Nanobody variants against an amine oxidase from Actinomycetes

The target is an amine oxidase from Actinomycetes, possibly one domain of the full protein.

Target sequence: MKTTVEWISVDERLPHDGAAVCAAVTGRYPPDEYDPEPGEGLEFWLVLPMYFRTVHPVEETGEIVENCFVDPDYVVRLPFGGESDETVTHWTALPCLPGTDVHQILGEGVRPALHAVRS

Starting nanobody, numbered sequentially from its first residue: QVQLVESGGGLVQAGGSLRLSCAASGRTFLIRVMGWFRQAQGKEREFVATISVKGGSTYYTNSVKGRFTISRDDATNTVYLQMNSLKPEDTAIYYCAAFAGPYDDDYNPLNYKLYWGQGTQVTVSS

Structure prediction before any mutation:
Amino acid sequence: MKTTVEWISVDERLPHDGAAVCAAVTGRYPPDEYDPEPGEGLEFWLVLPMYFRTVHPVEETGEIVENCFVDPDYVVRLPFGGESDETVTHWTALPCLPGTDVHQILGEGVRPALHAVRS
Amino acid sequence: QVQLVESGGGLVQAGGSLRLSCAASGRTFLIRVMGWFRQAQGKEREFVATISVKGGSTYYTNSVKGRFTISRDDATNTVYLQMNSLKPEDTAIYYCAAFAGPYDDDYNPLNYKLYWGQGTQVTVSS
């Protein structure tokens, strides 16, 4: 099964609240502390799974962060141009389960769904 | 699932005080942060105050700092907003909010939900 993806710029539109996405993240690693040459860390641009929130409270402080991406380790990244160290430039929706229009099936539905796609 | 019920709204003169209450029920053990948002007629819903369940840290929008105090009763999962020195611009529907999760019924590790109460009207007359 093949699926075409379209990367959406955060400058054009943001995901809906609760969306699971592949996010193109840019940032800079900290410098190696044992590197004898002082300098900035390595820049990166890479793909991470993230979750978009229109309202996200930071658990430790209660701070409200609006329109942000949150990864599985609860790292918050703002859309590019925001005030976070790492930012998201683009996103695309995560694909659904093969042969379905959903991202998960639980319980008794699993075996029939697997049978349908494996035939 | 979490249900939130607000109370304590009403009509009050400028300079007066009100105390809002929000009782949480359901799967309250998953609540991480509780707080208050408000929506004035014709405006977007805006953040007012939050309190973290773990550690009790509080956070306020700038326009209410020093006038509003959020607190939480650990035993009952009830959150209060003490609103002092009220101004006409504080007039809004006040919504209780709870950030909870992740829930195991979705099995998505990023499935955090923000639950809302039905709102309570606060009107501040000049």
């Amino acid at each position: 099964m093949k699926t075409t993806v379209e990367w959406i710029s955060v400058d054009e539109r943001l995901p809906h609240d609760g969306a699971a996405v592949c996010a193109a993240v840019t940032g800079r690693y900290p410098p190696d502390e044992y590197d004898p040459e002082p300098g900035e860390g390595l820049e990166f641009w890479l793909v991470l799974p993230m979750y978009f929130r229109t309202v996200h409270p930071v658990e430790e402080t209660g701070e409200i962060v609006e329109n942000c991406f949150v990864d599985p380790d609860y790292v918050v990244r703002l859309p590019f141009g925001g005030e976070s160290d790492e930012t998201v430039t683009h996103w695309t929706a995560l694909p659904c389960l093969p042969g379905t229009d959903v991202h998960q099936i639980l319980g008794e539905g699993v075996r029939p769904a697997l049978h349908a796609v494996r035939s | 699932q979490v249900q939130l019920v607000e109370s304590g709204g009403g009509l009050v003169q400028a300079g007066g005080s009100l105390r809002l209450s929000c009782a949480a029920s359901g799967r309250t053990f998953l609540i991480r942060v509780m707080g208050w948002f408000r929506q004035a007629q014709g405006k977007e819903r805006e953040f007012v105050a939050t309190i973290s369940v773990k550690g009790g840290s509080t956070y306020y929008t700038n326009s209410v700092k020093g006038r509003f105090t959020i607190s939480r009763d650990d035993a009952t999962n009830t959150v209060y907003l003490q609103m002092n020195s009220l101004k006409p611009e504080d007039t809004a529907i006040y919504y209780c909010a709870a950030f909870a999760g992740p829930y195991d019924d979705d099995y998505n590790p990023l499935n955090y939900k923000l639950y809302w109460g039905q709102g309570t009207q606060v009107t501040v007359s000049s």

Every structure described here, and every gain, loss or lack of change, is a computer prediction and not a laboratory measurement.

The walk-through begins with the variant R32N + V33F + S52T + P102K. The modelled interaction got weaker, so the start remained the best design so far. In the start, the binder's Arg32 (CDR1) formed a salt bridge with the target's Glu59, Val33 packed on Pro57, and the side chain of Ser52 (CDR2) hydrogen-bonded to the backbone of Glu59 and Gly62. Pro102 (CDR3) had no steady contact. The variant's own pose was unreliable, but the uncharged Asn32 could not have kept the salt bridge, which may have contributed.

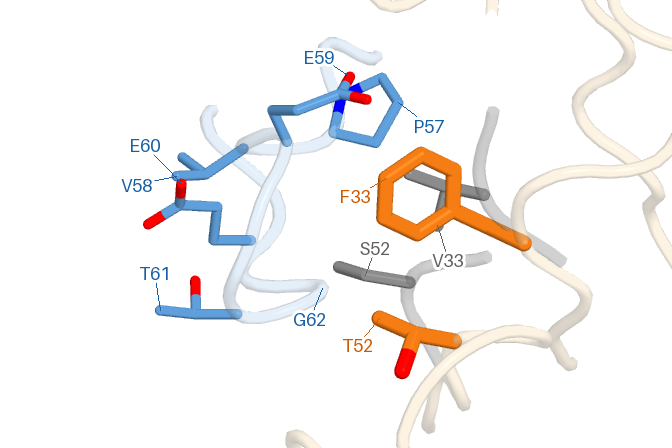
V33F and S52T, with the old side chains in gray, the new ones in orange and target residues Pro57 to Gly62 in blue. In every panel, a dashed line is a polar contact in that particular model; the description keeps to bonds found in a majority of the models.

Next came L110M + Y112E, both in CDR3. The modelled interaction hardly changed, and the variant was not carried forward. Leu110 had packed on the target's Tyr51 and Tyr112 on Arg53, each also making a backbone hydrogen bond to Arg53. Met110 packed on Gly18 and Tyr51, while Glu112 packed on Arg53 and formed a salt bridge with it. The new pairing of opposite charges may have made up for the lost backbone bonds.

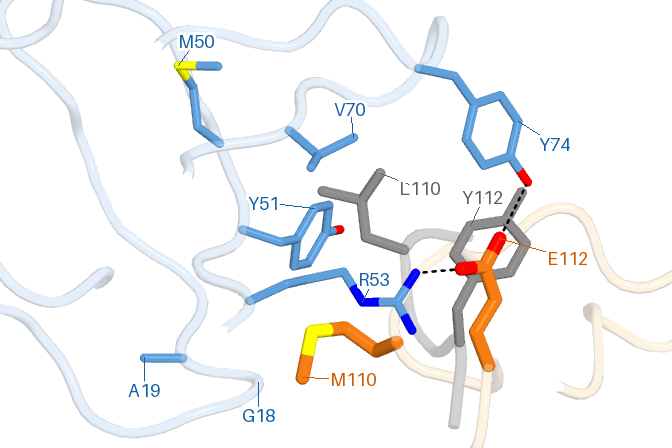
L110M and Y112E, drawn with target residues including Gly18, Tyr51, Arg53 and Tyr74.

The following variant combined R32K + Y107T + N108L + L110A. The modelled interaction got stronger, and this became the best design so far. Lys32 still packed on Glu59, though without a clear salt bridge. Thr107 gave up Tyr107's packing on Leu106, and Ala110 moved from Tyr51 to Pro72. Leu108 now packed on Tyr51, which Asn108 had only grazed, and the unchanged Tyr112 gained a hydrogen bond to Glu59. Apolar leucine probably suits the aromatic face of Tyr51 better than polar asparagine, but the four swaps were not separated.

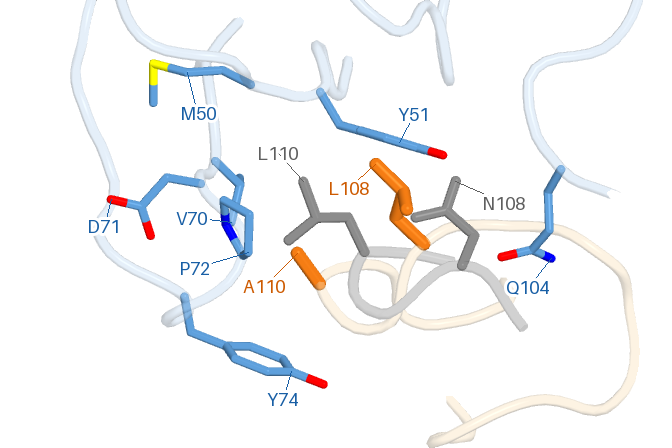
L110A and N108L, drawn with target residues including Tyr51, Asp71, Pro72 and Gln104.

Another variant paired T50L with P109F. The modelled interaction became much weaker, and the swaps were dropped. Thr50 (CDR2) had packed on Gly62 and Ile64 and used its side chain to hydrogen-bond to the backbone of Gly62. Pro109 (CDR3) had made a backbone hydrogen bond to Tyr74. No dependable pose emerged for the variant, but leucine has no hydroxyl with which to replace threonine's bond, a likely part of the loss.

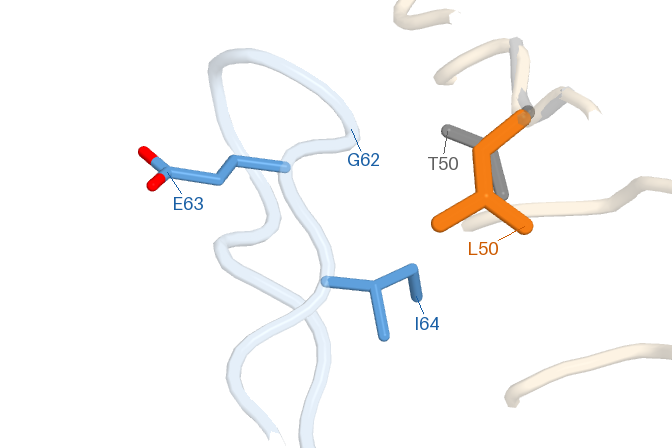
T50L, laid onto the earlier design's pose, with target residues Gly62, Glu63 and Ile64.

Then came S52N + D106Y + T107Y + Y112F. The result was a much weaker modelled interaction, so the best design so far stayed in place. There, Ser52 bonded to the backbone of Glu59, while Asp106 and Thr107 only brushed Gln104. Tyr112 packed on His56, Pro57 and Tyr74, with hydrogen bonds to Glu59 and, through its backbone, to Arg53. With four swaps and no trustworthy pose, the contacts cannot explain the size of the fall.

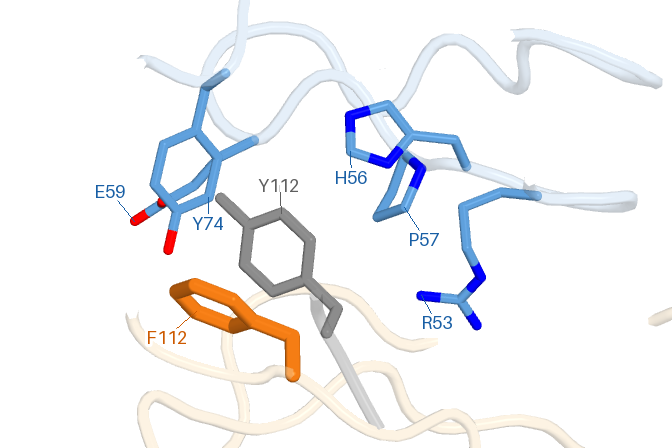
Y112F, laid onto the earlier design's pose, with target residues Arg53, His56, Pro57, Glu59 and Tyr74.

The next set, all in CDR3, was D105N + T107R + P109L + Y112Q. It weakened the modelled interaction and was set aside. Asn105 and Arg107 lost even the faint touches on Gln104 made by their predecessors. Leu109 exchanged the backbone hydrogen bond to Tyr74 for one to Tyr51. Gln112 merely skimmed Arg53, His56 and Pro57; lacking an aromatic ring, it probably covered this patch less well than tyrosine.

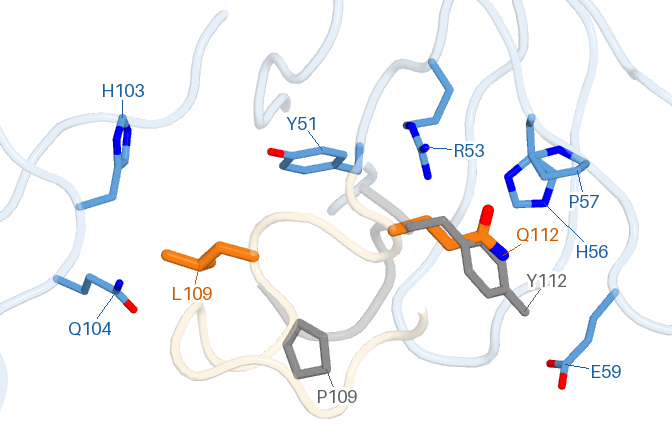
Y112Q and P109L, drawn with target residues including Tyr51, Arg53, His56, Pro57 and Glu59.

A further variant held T50W + S52K + T58S + T107Q. The modelled interaction stayed about level, and the best design so far was kept. Trp50 retained the bond to the backbone of Gly62 and added packing on Pro57. Lys52 replaced serine's hydrogen bond with a salt bridge to Glu59, and Gln107 bonded to and packed on Tyr74. Ser58 lost a faint touch on Thr61. The pose also shifted, costing Lys32 and Val33 their packing on Glu59 and Ser57 its packing on Thr61, so gains and losses may have cancelled.

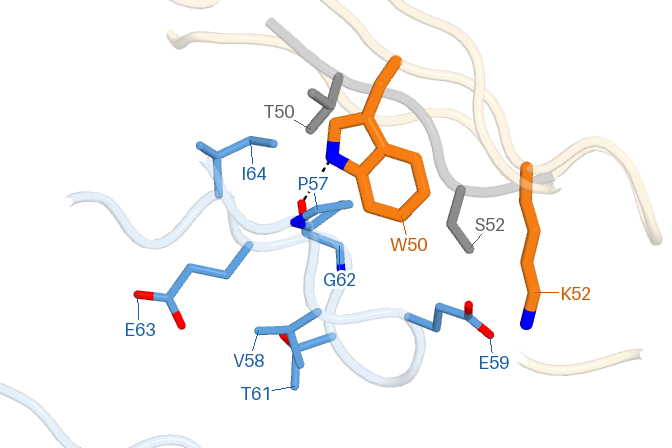
T50W and S52K, drawn with target residues including Pro57, Glu59, Gly62 and Ile64.

After that came T50V + D105P + L108F + Y112K. The modelled interaction was far weaker, and nothing was carried forward. The swaps replaced Thr50, bonded to Gly62; Asp105, barely in reach of Gln104; Leu108, packed on Tyr51; and the well-connected Tyr112. The variant had no reliable pose. Lysine at 112 would put a positive charge near the target's Arg53, a plausible but unisolated source of trouble.

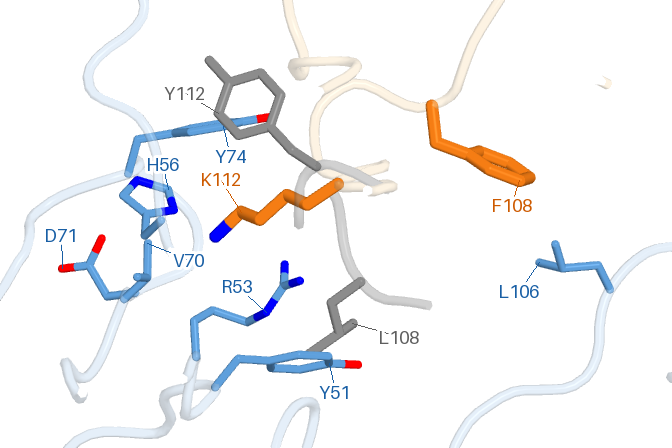
Y112K and L108F, laid onto the earlier design's pose, with target residues including Tyr51, Arg53 and Tyr74.

V33I + T50L + S52G + Y59W was the next variant, spanning CDR1 and CDR2. It gave a weaker modelled interaction and was not kept. Trp59 reached more of the target than Tyr59, touching Pro57, Glu59, Gly62, Glu63 and Ile64 and bonding to the backbone of Gly62. Ile33 kept Pro57 but lost Glu59, and Leu50 packed on Pro57 and Ile64 without threonine's hydrogen bond. Gly52, with no side chain, could not replace serine's bond to Glu59. The shifted pose also lost packing by Lys32, Ser57 and Phe99, which together may have outweighed the tryptophan's gains.

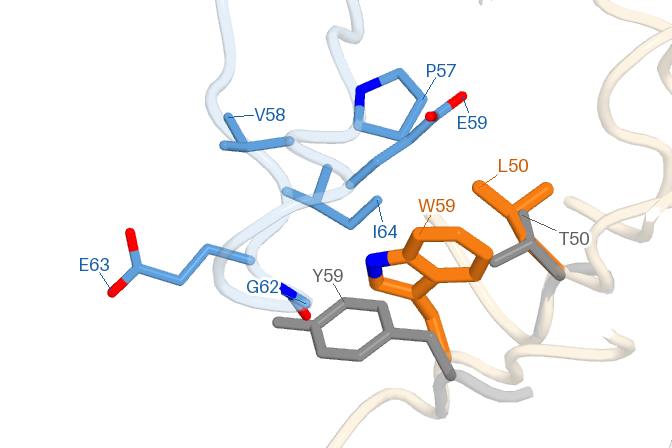
Y59W and T50L, with the old binder laid onto the new pose and target residues including Pro57, Gly62 and Ile64.

The next CDR3 variant was D105K + D106T + L108K + N111H. The modelled interaction was essentially unchanged, so the best design so far stood. Lys105 had no steady contact, and Thr106 only grazed Gln104, as Asp106 had. Lys108 still packed on Tyr51, perhaps because the carbon chain of lysine can stand in for leucine there. His111 kept asparagine's hydrogen bond to Arg53 but not its packing.

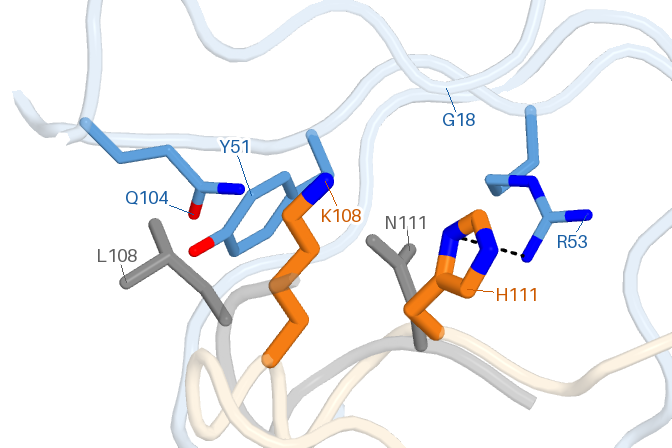
N111H and L108K, with target residues Gly18, Tyr51, Arg53 and Gln104.

There followed S52N + D106P + A110G + Y112E. The modelled interaction dropped sharply, and the variant was discarded. At stake were Ser52's bond to the backbone of Glu59, Ala110's packing on Pro72 and Tyr112's several contacts. No pose could be relied on. Glu112 had been tolerated in the starting background, so it is not an obvious culprit, and the contacts leave the cause open.

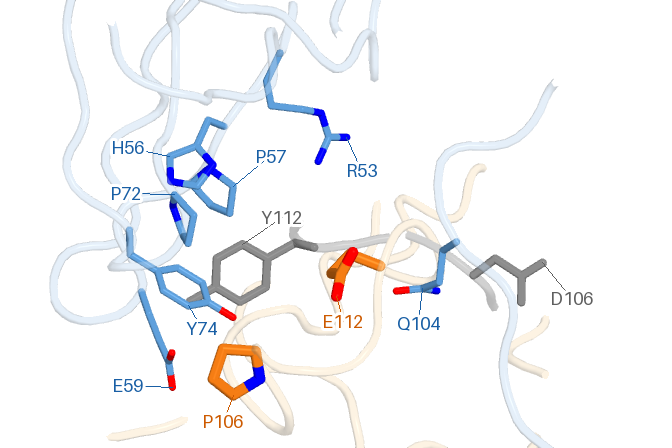
Y112E and D106P, laid onto the earlier design's pose, with target residues including Arg53, Glu59, Tyr74 and Gln104.

T50G + S52R + S57I + L108Y came next. This too made the modelled interaction much weaker and was left behind. Three swaps fell in CDR2, where Thr50 held Gly62 and Ile64, Ser52 held Glu59 and Ser57 packed on Thr61; the fourth replaced Leu108 on Tyr51. The new pose was uncertain, but glycine has no side chain to bond or pack as Thr50 did, which probably hurt.

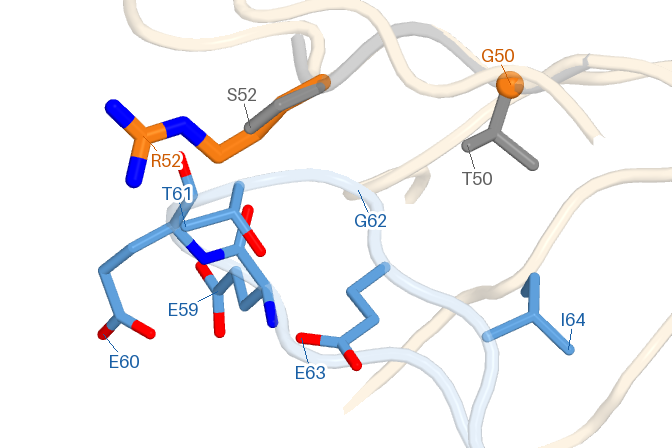
S52R and T50G, laid onto the earlier design's pose, with target residues Glu59 to Ile64.

The variant after it was S52A + L108M + P109N + Y112E. The modelled interaction weakened, and the best design so far was unchanged. Leu108's packing on Tyr51, Pro109's backbone bond to Tyr74 and Tyr112's contacts were all put at risk, and the pose was again unclear. Alanine cannot form the side-chain hydrogen bond that Ser52 made to the backbone of Glu59, one probable cost among four swaps.

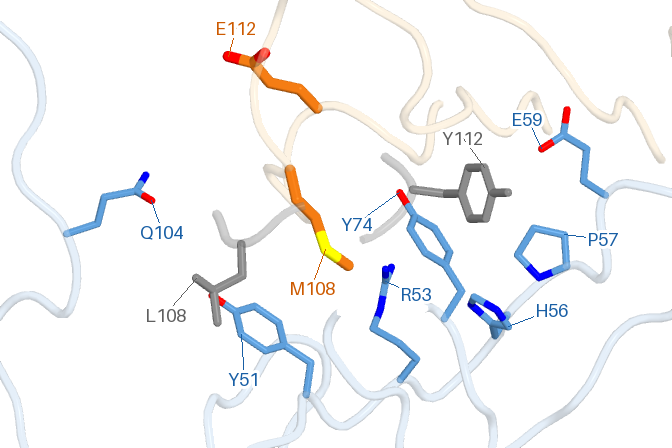
Y112E and L108M, laid onto the earlier design's pose, with target residues including Tyr51, Arg53, Glu59 and Tyr74.

Next was G101K + Y103D + D106S + Y112E, all in CDR3. The modelled interaction became stronger, and these swaps were carried forward. Lys101 lightly touched Glu59, while Asp103 and Ser106 had no steady contact. Glu112 gave up His56, Pro57 and Glu59 for a salt bridge with Arg53 and a hydrogen bond to Tyr74. Nearby, Thr107 gained a backbone bond to Tyr74, and Pro109 packed on Tyr51 and Val70. Opposite charges at Glu112 and Arg53 may have helped, but the same glutamate sat in weaker variants, so it was not enough alone.

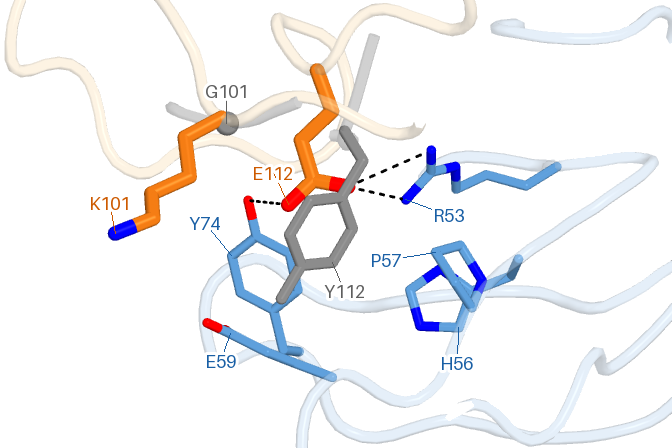
Y112E and G101K, with target residues Arg53, His56, Pro57, Glu59 and Tyr74.

The next variant, T58V + E112I, built on that design. Again the modelled interaction got stronger, and it became the best design so far. Val58 (CDR2) still only grazed Thr61. Ile112 lost glutamate's salt bridge but packed on Pro57 and Tyr74 and made a backbone hydrogen bond to Arg53. Pro109 also gained a backbone bond to Arg53, and Ala110 packed on Gly18. An apolar side chain probably suits Pro57 and Tyr74 better than a charged one.

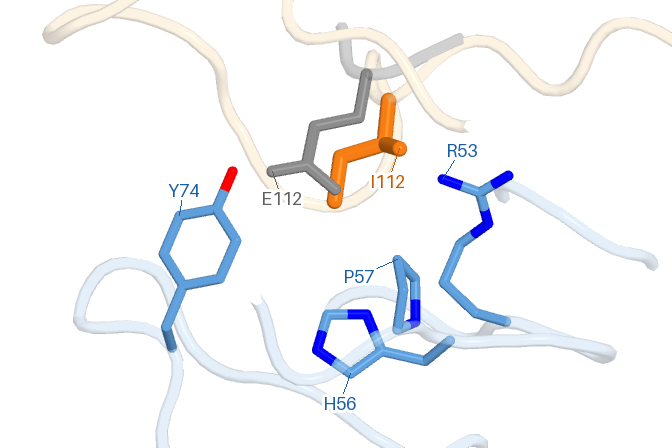
E112I, with target residues Arg53, His56, Pro57 and Tyr74.

Then came T50H + Y59W + F99L + I112Y. The modelled interaction fell steeply, and the swaps were rejected. They replaced Thr50 on Gly62 and Ile64, Tyr59 on Gly62 and Glu63, Phe99 on Val55, Pro57 and Ile64, and Ile112 on Pro57 and Tyr74. The pose was not dependable. Leucine is smaller than phenylalanine and not aromatic, so it may have filled the apolar patch under Phe99 less fully.

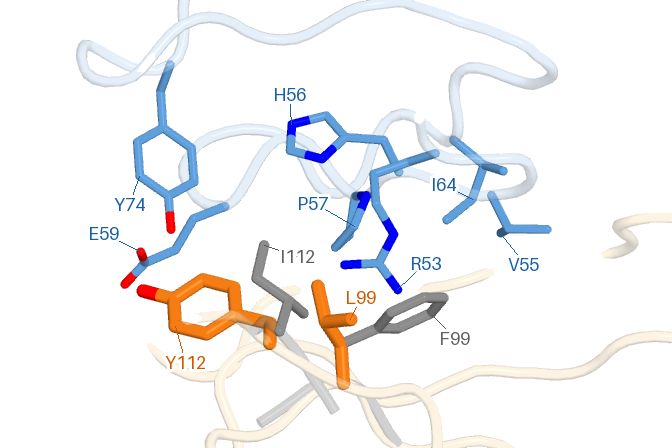
I112Y and F99L, laid onto the earlier design's pose, with target residues including Arg53, Val55, Pro57 and Ile64.

The last variant was S52Y + T107Y + N111I + I112V. It left the modelled interaction much weaker and was not adopted. Ser52 had bonded to the backbone of Glu59, Thr107 to Tyr74 through its own backbone, and Asn111 to Gln104, while Ile112 packed on Pro57 and Tyr74. The variant's pose was unreliable, but isoleucine cannot make the side-chain hydrogen bond that asparagine can, which may be part of the loss.

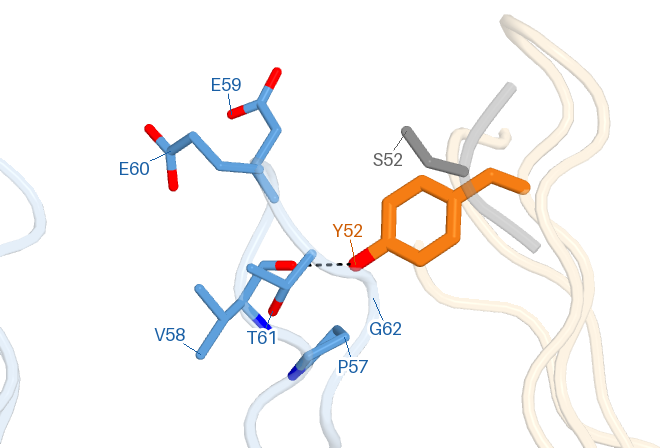
S52Y, with target residues Pro57 to Gly62.

The overall best is therefore the design completed by T58V + E112I. Its modelled interaction is much stronger than that of the start, and its predicted pose is moderately confident.

Final nanobody: QVQLVESGGGLVQAGGSLRLSCAASGRTFLIKVMGWFRQAQGKEREFVATISVKGGSVYYTNSVKGRFTISRDDATNTVYLQMNSLKPEDTAIYYCAAFAKPDDDSTLPANIKLYWGQGTQVTVSS

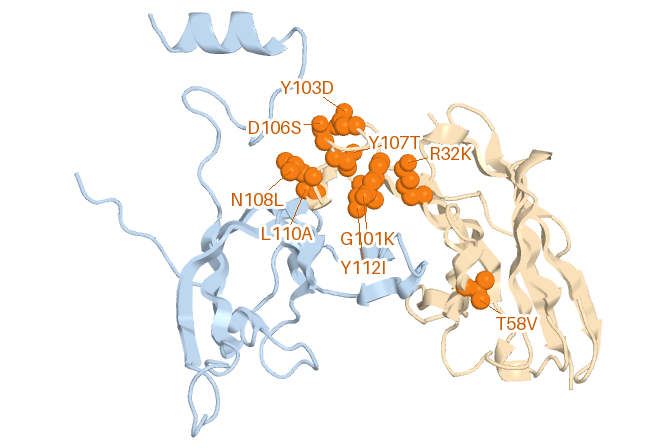
The whole final complex, with the target in pale blue, the binder in pale orange and the side chains that differ from the start as orange spheres.

What does this target want from a binder? In CDR2, the predictions favor a side chain at 50 that can hydrogen-bond to the backbone of Gly62: threonine did so, and tryptophan held level, while leucine, valine, glycine and histidine appeared only in weaker variants. At 52 they favor serine, bonded to the backbone of Glu59. Lysine, with its salt bridge, was tolerated, but threonine, asparagine, alanine, glycine, arginine and tyrosine all came with losses. Tyr59 is best kept, since tryptophan's wider contacts never came with a gain.

Around Glu59, a positive charge looks useful: the final model has Lys32 packed on it and Lys101 in a salt bridge with it. Val33 and Phe99 supply apolar packing centered on Pro57, and their replacements fared worse.

In CDR3, position 108 favors leucine against Tyr51, with lysine an acceptable stand-in. Proline at 109 and a small alanine at 110 accompany the best result, and each swap tried at that proline came with a loss. Asn111 offers a polar bond to Gln104. At 112, isoleucine suits Pro57 and Tyr74 best so far; glutamate gave mixed results, and glutamine and lysine are best avoided. Because nearly every swap was tested in company, these are leanings to check one at a time, not settled rules.